# A nanobody against a DUF6362 domain-containing protein

The target, a DUF6362 domain-containing protein from Rhodobacterales: MADNWTRAMVADRLDLAADVMRAMPPVRPQGYVSAWPEYLSTFADQVGQEPRMKKPLPSPRMITQADEAMLWLRWVDKDIGQILWARANRKPWKRITWHHGISRATANRRHDYGLAVIVWKLNGRTVPRKRSMAYVIGQTV

The starting nanobody: DVQLQESGGGLVQAGGSLRLSCAASGSISIFRKMGWWRQAPGKEREFVARISTNHNPLLADSVKGRFTISIDSAENTLALQMNRLKPEDTAVYYCFAGNDSFYWGQGTQVTVSS

The site combined a proline-rich target loop, M24 to G31, with a helical face carrying M21, D67, M70, L71, L73 and W85. The binder's CDR1 and CDR2 lay against the loop and reached D67, its framework covered the target's L71 to K78, and CDR3 ran past W85 to K91. Numbering is sequential along each chain, not by an antibody scheme.

All structures and binding outcomes here were computed, and none was tested experimentally. Each round was compared with the incumbent, the best design up to that point.

## CDR3 and the helical face

Round 1 made the edit S101D, at a CDR3 serine that hydrogen-bonded to the target's K91. Our calculations indicated that it was neutral toward complex formation, and the incumbent stayed. The aspartate formed a salt bridge with the same lysine, but the extra attraction may only have repaid the cost of stripping water from the charges.

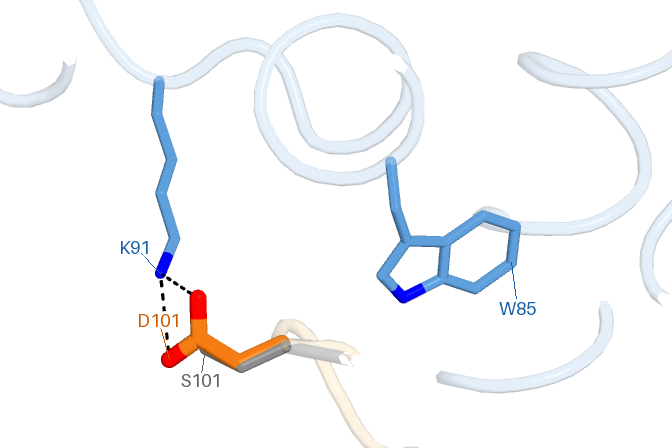
S101D near the target's W85 and K91, with the old side chain in gray, the new one in orange and target residues in blue. Throughout, dashed lines are the polar contacts of just the one model drawn; some don't hold up in repeat predictions, and the text doesn't count them.

Round 2 paired F96M with G98H in CDR3. F96 had no consistent contact with the target, and G98 only grazed its M21. The incumbent was predicted to be by far the better binder, so both edits were dropped. The variant could not be placed reliably on the target, leaving no contacts to interpret. Either edit might have disturbed the shape of CDR3.

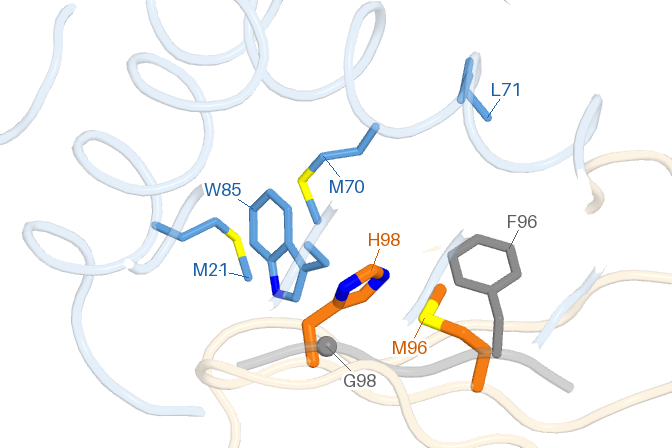
G98H and F96M, with the target's M21, M70, L71 and W85.

## The proline-rich loop

Round 3 tried R32L in CDR1. The arginine lay against the target's M21, P25 and P26 and hydrogen-bonded to the backbone of M24. The variant was modelled as a much weaker binder and was set aside. Leucine kept M21 and P26, and the binder's I30 picked up P26, but the P25 contact and the hydrogen bond were gone. Arginine probably suited this spot by offering both a long stem for packing and a tip that donates hydrogen bonds.

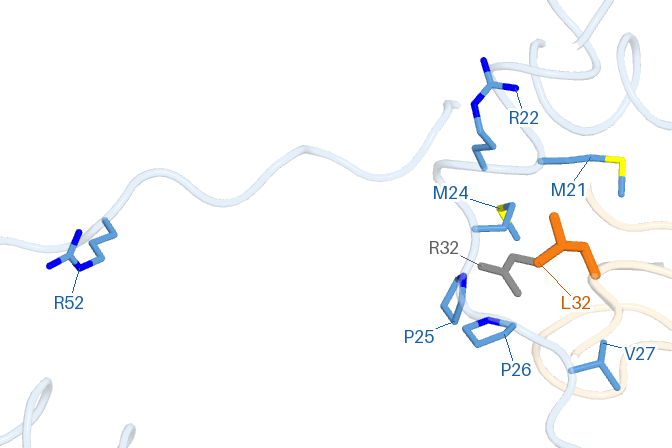
R32L beside the target's M21, M24, P25 and P26.

Round 4 introduced T53L in CDR2, where threonine rested on the target's P25 and V27. In the model, this left the binder no better or worse at binding, and it was not kept. Leucine touched P25 and P29 instead, while the binder's I71 lost P29 and its W104 lost D77. The larger side chain seemed merely to redistribute the packing.

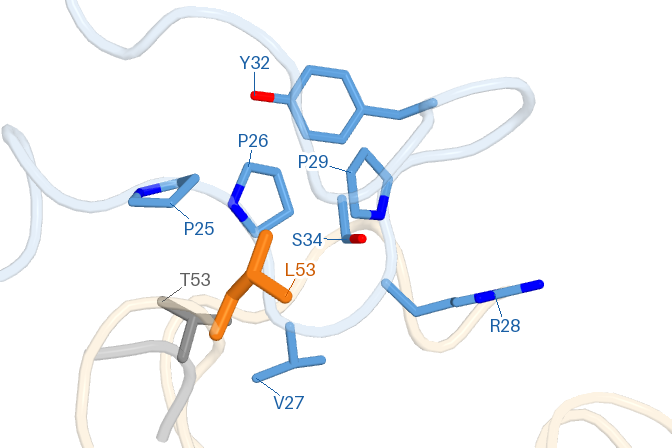
T53L with the target's P25, V27 and P29.

Round 5 put T53P at the same threonine, again starting from its contacts with P25 and V27. The calculations indicated that proline favored complex formation, and this became the incumbent. The ring lay along the target's M24, P25, P26 and V27. Since leucine had brought no gain, the benefit probably came from a compact shape or a stiffer CDR2 rather than from hydrophobicity alone.

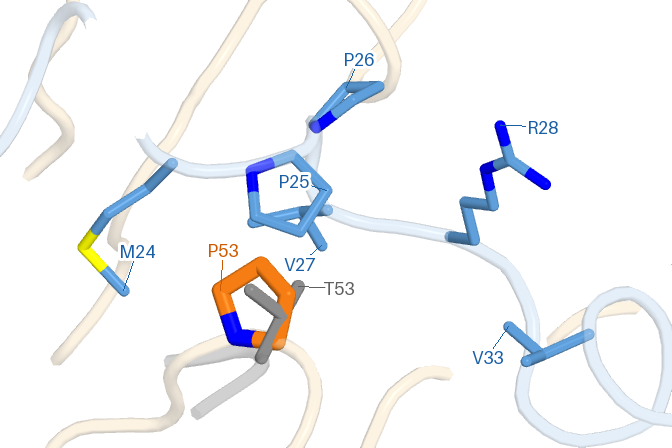
T53P alongside the target's M24 to V27.

## The surroundings of D67

Round 6 combined K33R and H55F. The binder's K33 packed against the target's M21 and M70 and formed a salt bridge with D67, while H55 touched I63. The incumbent was predicted to outperform this variant by a wide margin, and it stayed. R33 kept M21 and the salt bridge but lost M70, F55 contacted P60 and I63, and the binder's M34 gained V27. Those modest changes did not explain so large a drop. Both replacements were bulkier, so crowding was possible, but neither could be singled out.

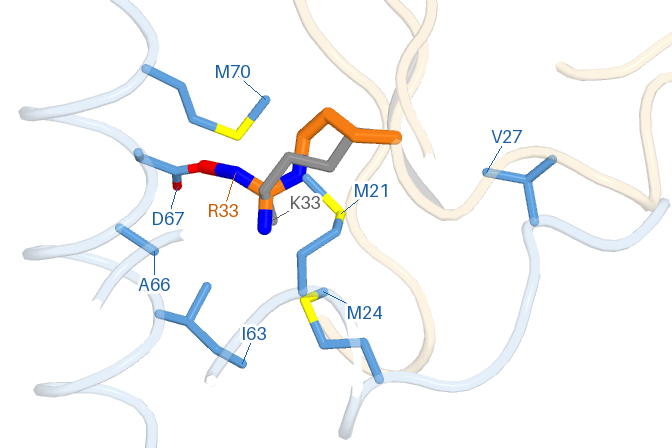
K33R with the target's M21, D67 and M70.

Round 7 tried K33Q with N56P, replacing the same lysine on M21, M70 and D67 along with a CDR2 asparagine that had no regular target contact. The variant's computed binding was about the same as the incumbent's, and neither edit was retained. Q33 held M21 and hydrogen-bonded to D67, P56 made no steady contact either, and the binder's L58 settled against D67. The lysine's salt bridge thus looked dispensable, perhaps because the binder's R50 also paired with D67.

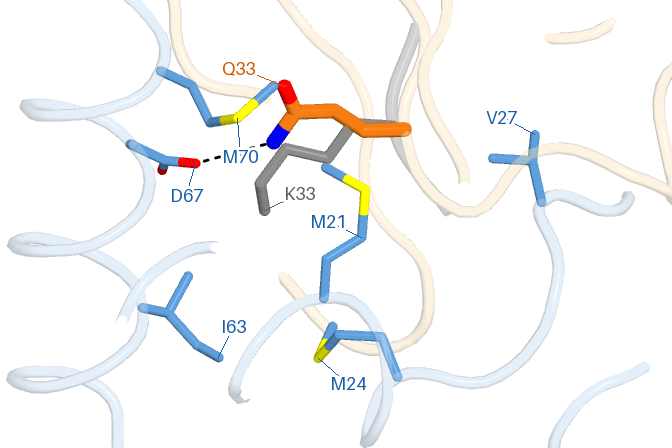
K33Q among the target's M21, D67 and M70.

## CDR3 along W85

Round 8 made N99M, at an asparagine hydrogen-bonded to the target's W85 through a backbone contact. In the model, the edit appeared to leave the binder far worse at binding, and it was discarded. Methionine preserved that bond, so the contacts did not account for the result. Asparagine often stabilizes turns and may have been shaping CDR3.

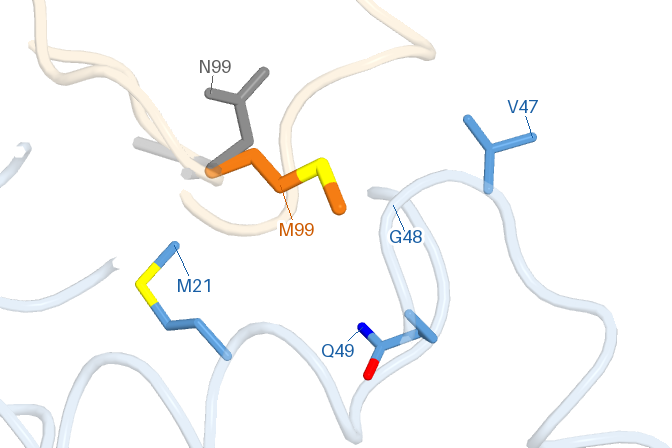
N99M, shown with the target's M21 and V47 to Q49.

Round 9 tested F102L. The phenylalanine packed against the target's M70, L73 and W85 and made a backbone hydrogen bond with Q82. Our calculations indicated that the edit favored complex formation, and it joined T53P in the incumbent. Leucine kept the hydrogen bond and packed against Q82 and W85, giving up M70 and L73. Elsewhere, the binder's D100 gained a salt bridge with K91, Y94 met K78 and M34 met V27, although W104 lost its backbone bond to K78. The smaller side chain may have let the binder seat more comfortably.

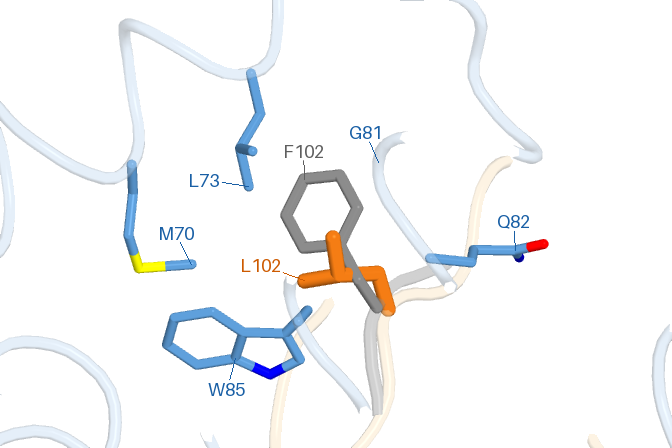
F102L with the target's M70, L73, Q82 and W85.

## The contacts at M21, D67 and K91

Round 10 combined K33Q with H55V. The binder's K33 still contacted the target's M21, M70 and D67, and H55 now rested on P60 and I63. The variant was predicted to outperform the incumbent, and both edits were carried forward. Q33 retained only M21, and V55 just brushed M24 and I63, so added contacts were not the explanation. Relief of crowding or of partly buried polar groups was plausible. The neutral result in round 7 hinted that valine mattered, but the background had changed and H55V was never tested alone.

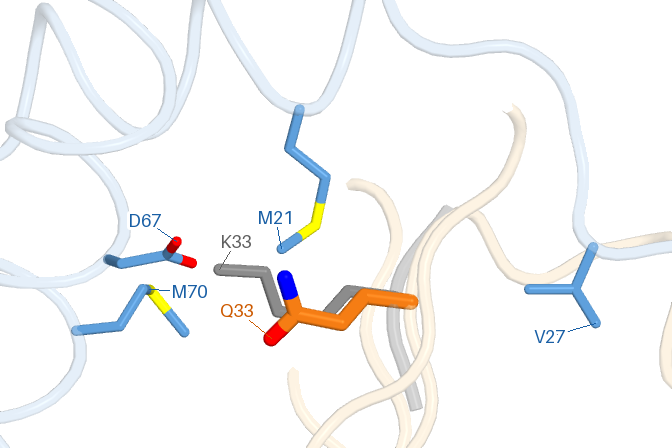
K33Q near the target's M21, V27, D67 and M70.

Round 11 tried D100N in CDR3. The aspartate packed against the target's N89 and K91, and held K91 by both a backbone hydrogen bond and a salt bridge. The variant was no different in predicted binding, so the aspartate stayed. Asparagine preserved the packing and hydrogen bond without the salt bridge, and the binder's F96 lost a contact it had acquired with M70. As in round 1, charge pairing with K91 seemed to count for little.

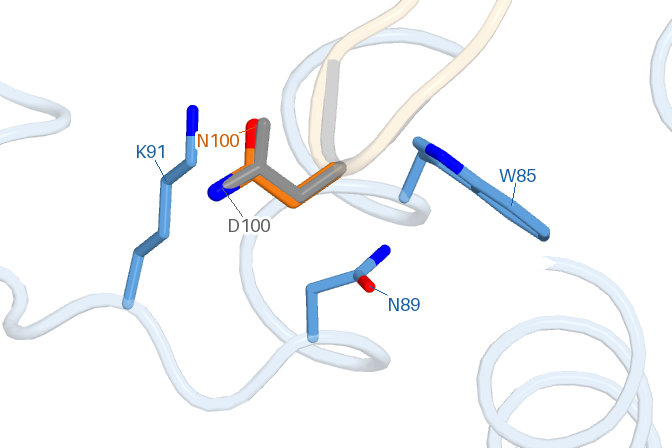
D100N beside the target's W85, N89 and K91.

Round 12 made R32D, at the CDR1 arginine that lay on the target's M21 and P26 and bonded to the M24 backbone. The modelled binder appeared much worse at binding, and the edit was rejected. Aspartate turned to the target's R22, forming a salt bridge, and the pose shifted. The binder's N54 gained a hydrogen bond to the M21 backbone, but F31 lost its backbone pairing with V27, M34 lost V27 and P53 lost P25. Like leucine, aspartate could not donate the bond to M24, supporting the idea that arginine anchored this loop.

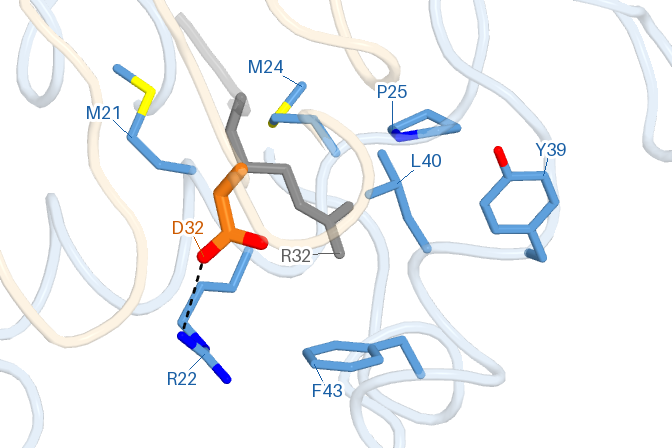
R32D with the target's M21, R22, M24 and P25.

Round 13 introduced V55K, where the CDR2 valine made only glancing contact with the target's M24 and I63. The calculations indicated that this disfavored complex formation, and valine stayed. Lysine packed against I63 and reached D67 for a salt bridge, but the binder's L58 lost D67, F96 lost M70 and R45 lost its bond to the L73 backbone. Another cation near R50 may have cost more in repulsion and disturbed packing than it returned.

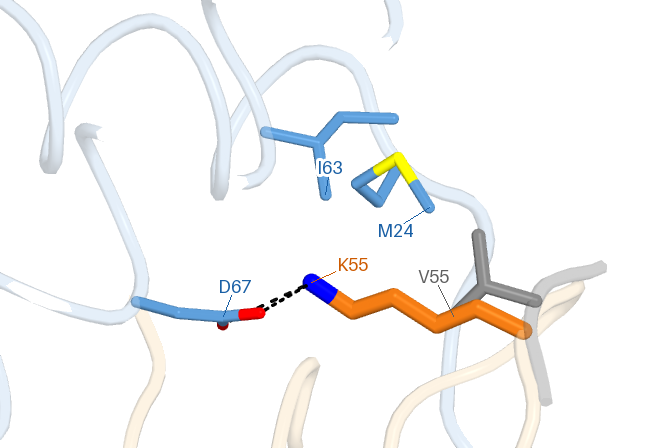
V55K with the target's M24, I63 and D67.

Round 14 paired I28Q with R50H. The binder's I28 packed on the target's V27, and R50 formed its salt bridge with D67. The incumbent was predicted to remain much the better binder, and both edits were dropped. Neither new residue held a steady contact. The binder's I30 gained P26 and Q33 gained M70, but R45 lost R74, L58 lost D67 and F96 lost M70. Histidine, shorter and mostly neutral, probably left D67 without a charged partner, though the lost V27 packing could also have been responsible.

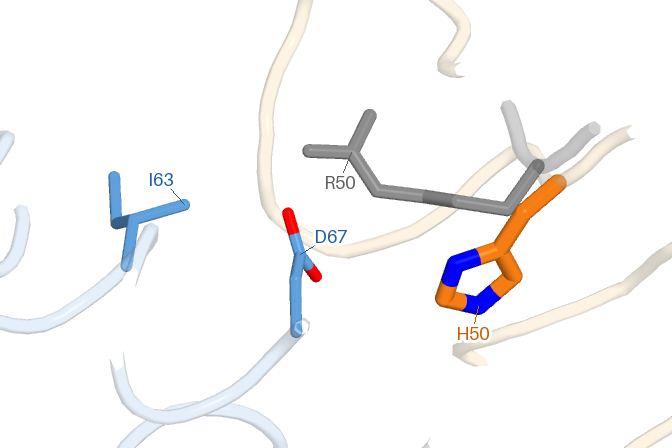
R50H with the target's I63 and D67.

## CDR3 from M70 to K91

Round 15 tested G98F, at the glycine that grazed the target's M21. Predicted binding was essentially unchanged, and the incumbent stayed. The ring packed against M70, L73 and W85, the patch F102 had once occupied. The binder's L102 gained G81, Q33 traded M21 for a hydrogen bond to D67, W37 lost L71, and R45 switched its backbone partner from L73 to R74. These gains and losses may have cancelled. A large residue evidently fitted here, arguing against bulk at 98 as the sole cause of the round 2 result.

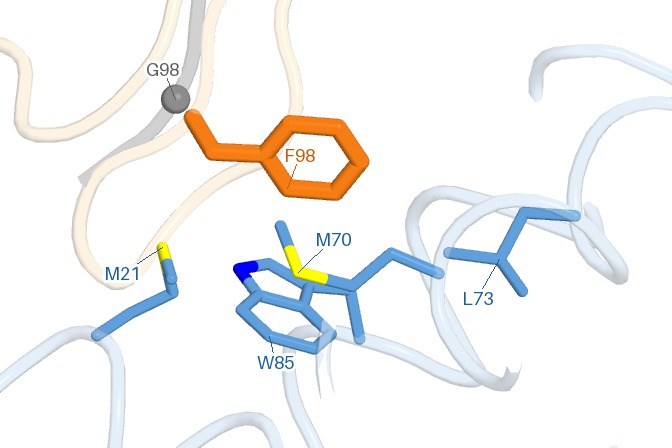
G98F with the target's M21, M70, L73 and W85.

Round 16 combined N54G with S101D. The binder's N54 lightly touched the target's P25 and L57, and S101 hydrogen-bonded to K91. In the model, the pair left binding no better or worse, and neither was kept. G54 only skimmed L57, and D101 formed a salt bridge with K91 while D100 lost its backbone bond to that lysine. One polar contact had apparently just been exchanged for another.

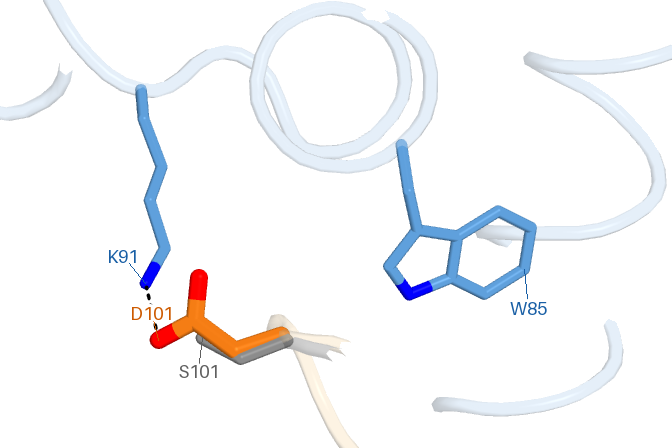
S101D next to the target's W85 and K91.

## What this target wants from a binder

The best design was the incumbent from round 10, carrying K33Q, T53P, H55V and F102L. It had a confidently modelled interface and was predicted to bind far better than the start.

Its sequence: DVQLQESGGGLVQAGGSLRLSCAASGSISIFRQMGWWRQAPGKEREFVARISPNVNPLLADSVKGRFTISIDSAENTLALQMNRLKPEDTAVYYCFAGNDSLYWGQGTQVTVSS

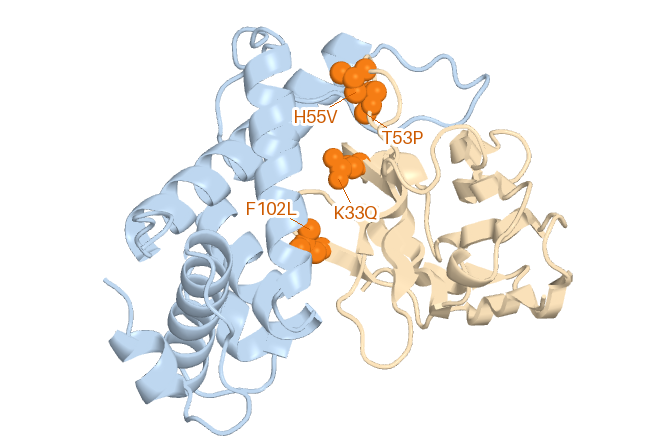
The whole final complex, with the target in pale blue, the binder in pale orange and the side chains that differ from the start as orange spheres.

At the proline-rich loop, the predictions favored arginine at binder position 32, bonded to the M24 backbone, and proline at 53 against P25 and V27, alongside F31's backbone pairing with V27. Near D67, they favored glutamine at 33 together with a small hydrophobic residue at 55. Keeping R50 and I28 looked prudent, although they were only changed together. In CDR3, they favored asparagine at 99 and leucine rather than phenylalanine at 102. The framework's W37, E44, R45, F47 and W104 also carried contacts with the target but were never varied.

The predictions argued against leucine or aspartate at 32, lysine at 55, methionine at 99, and the pairs K33R with H55F and F96M with G98H. Extra salt bridges to R22, D67 or K91 never improved predicted binding, nor did bulkier side chains at 53 or 98. The models favored compact shapes that left the existing backbone contacts largely in place.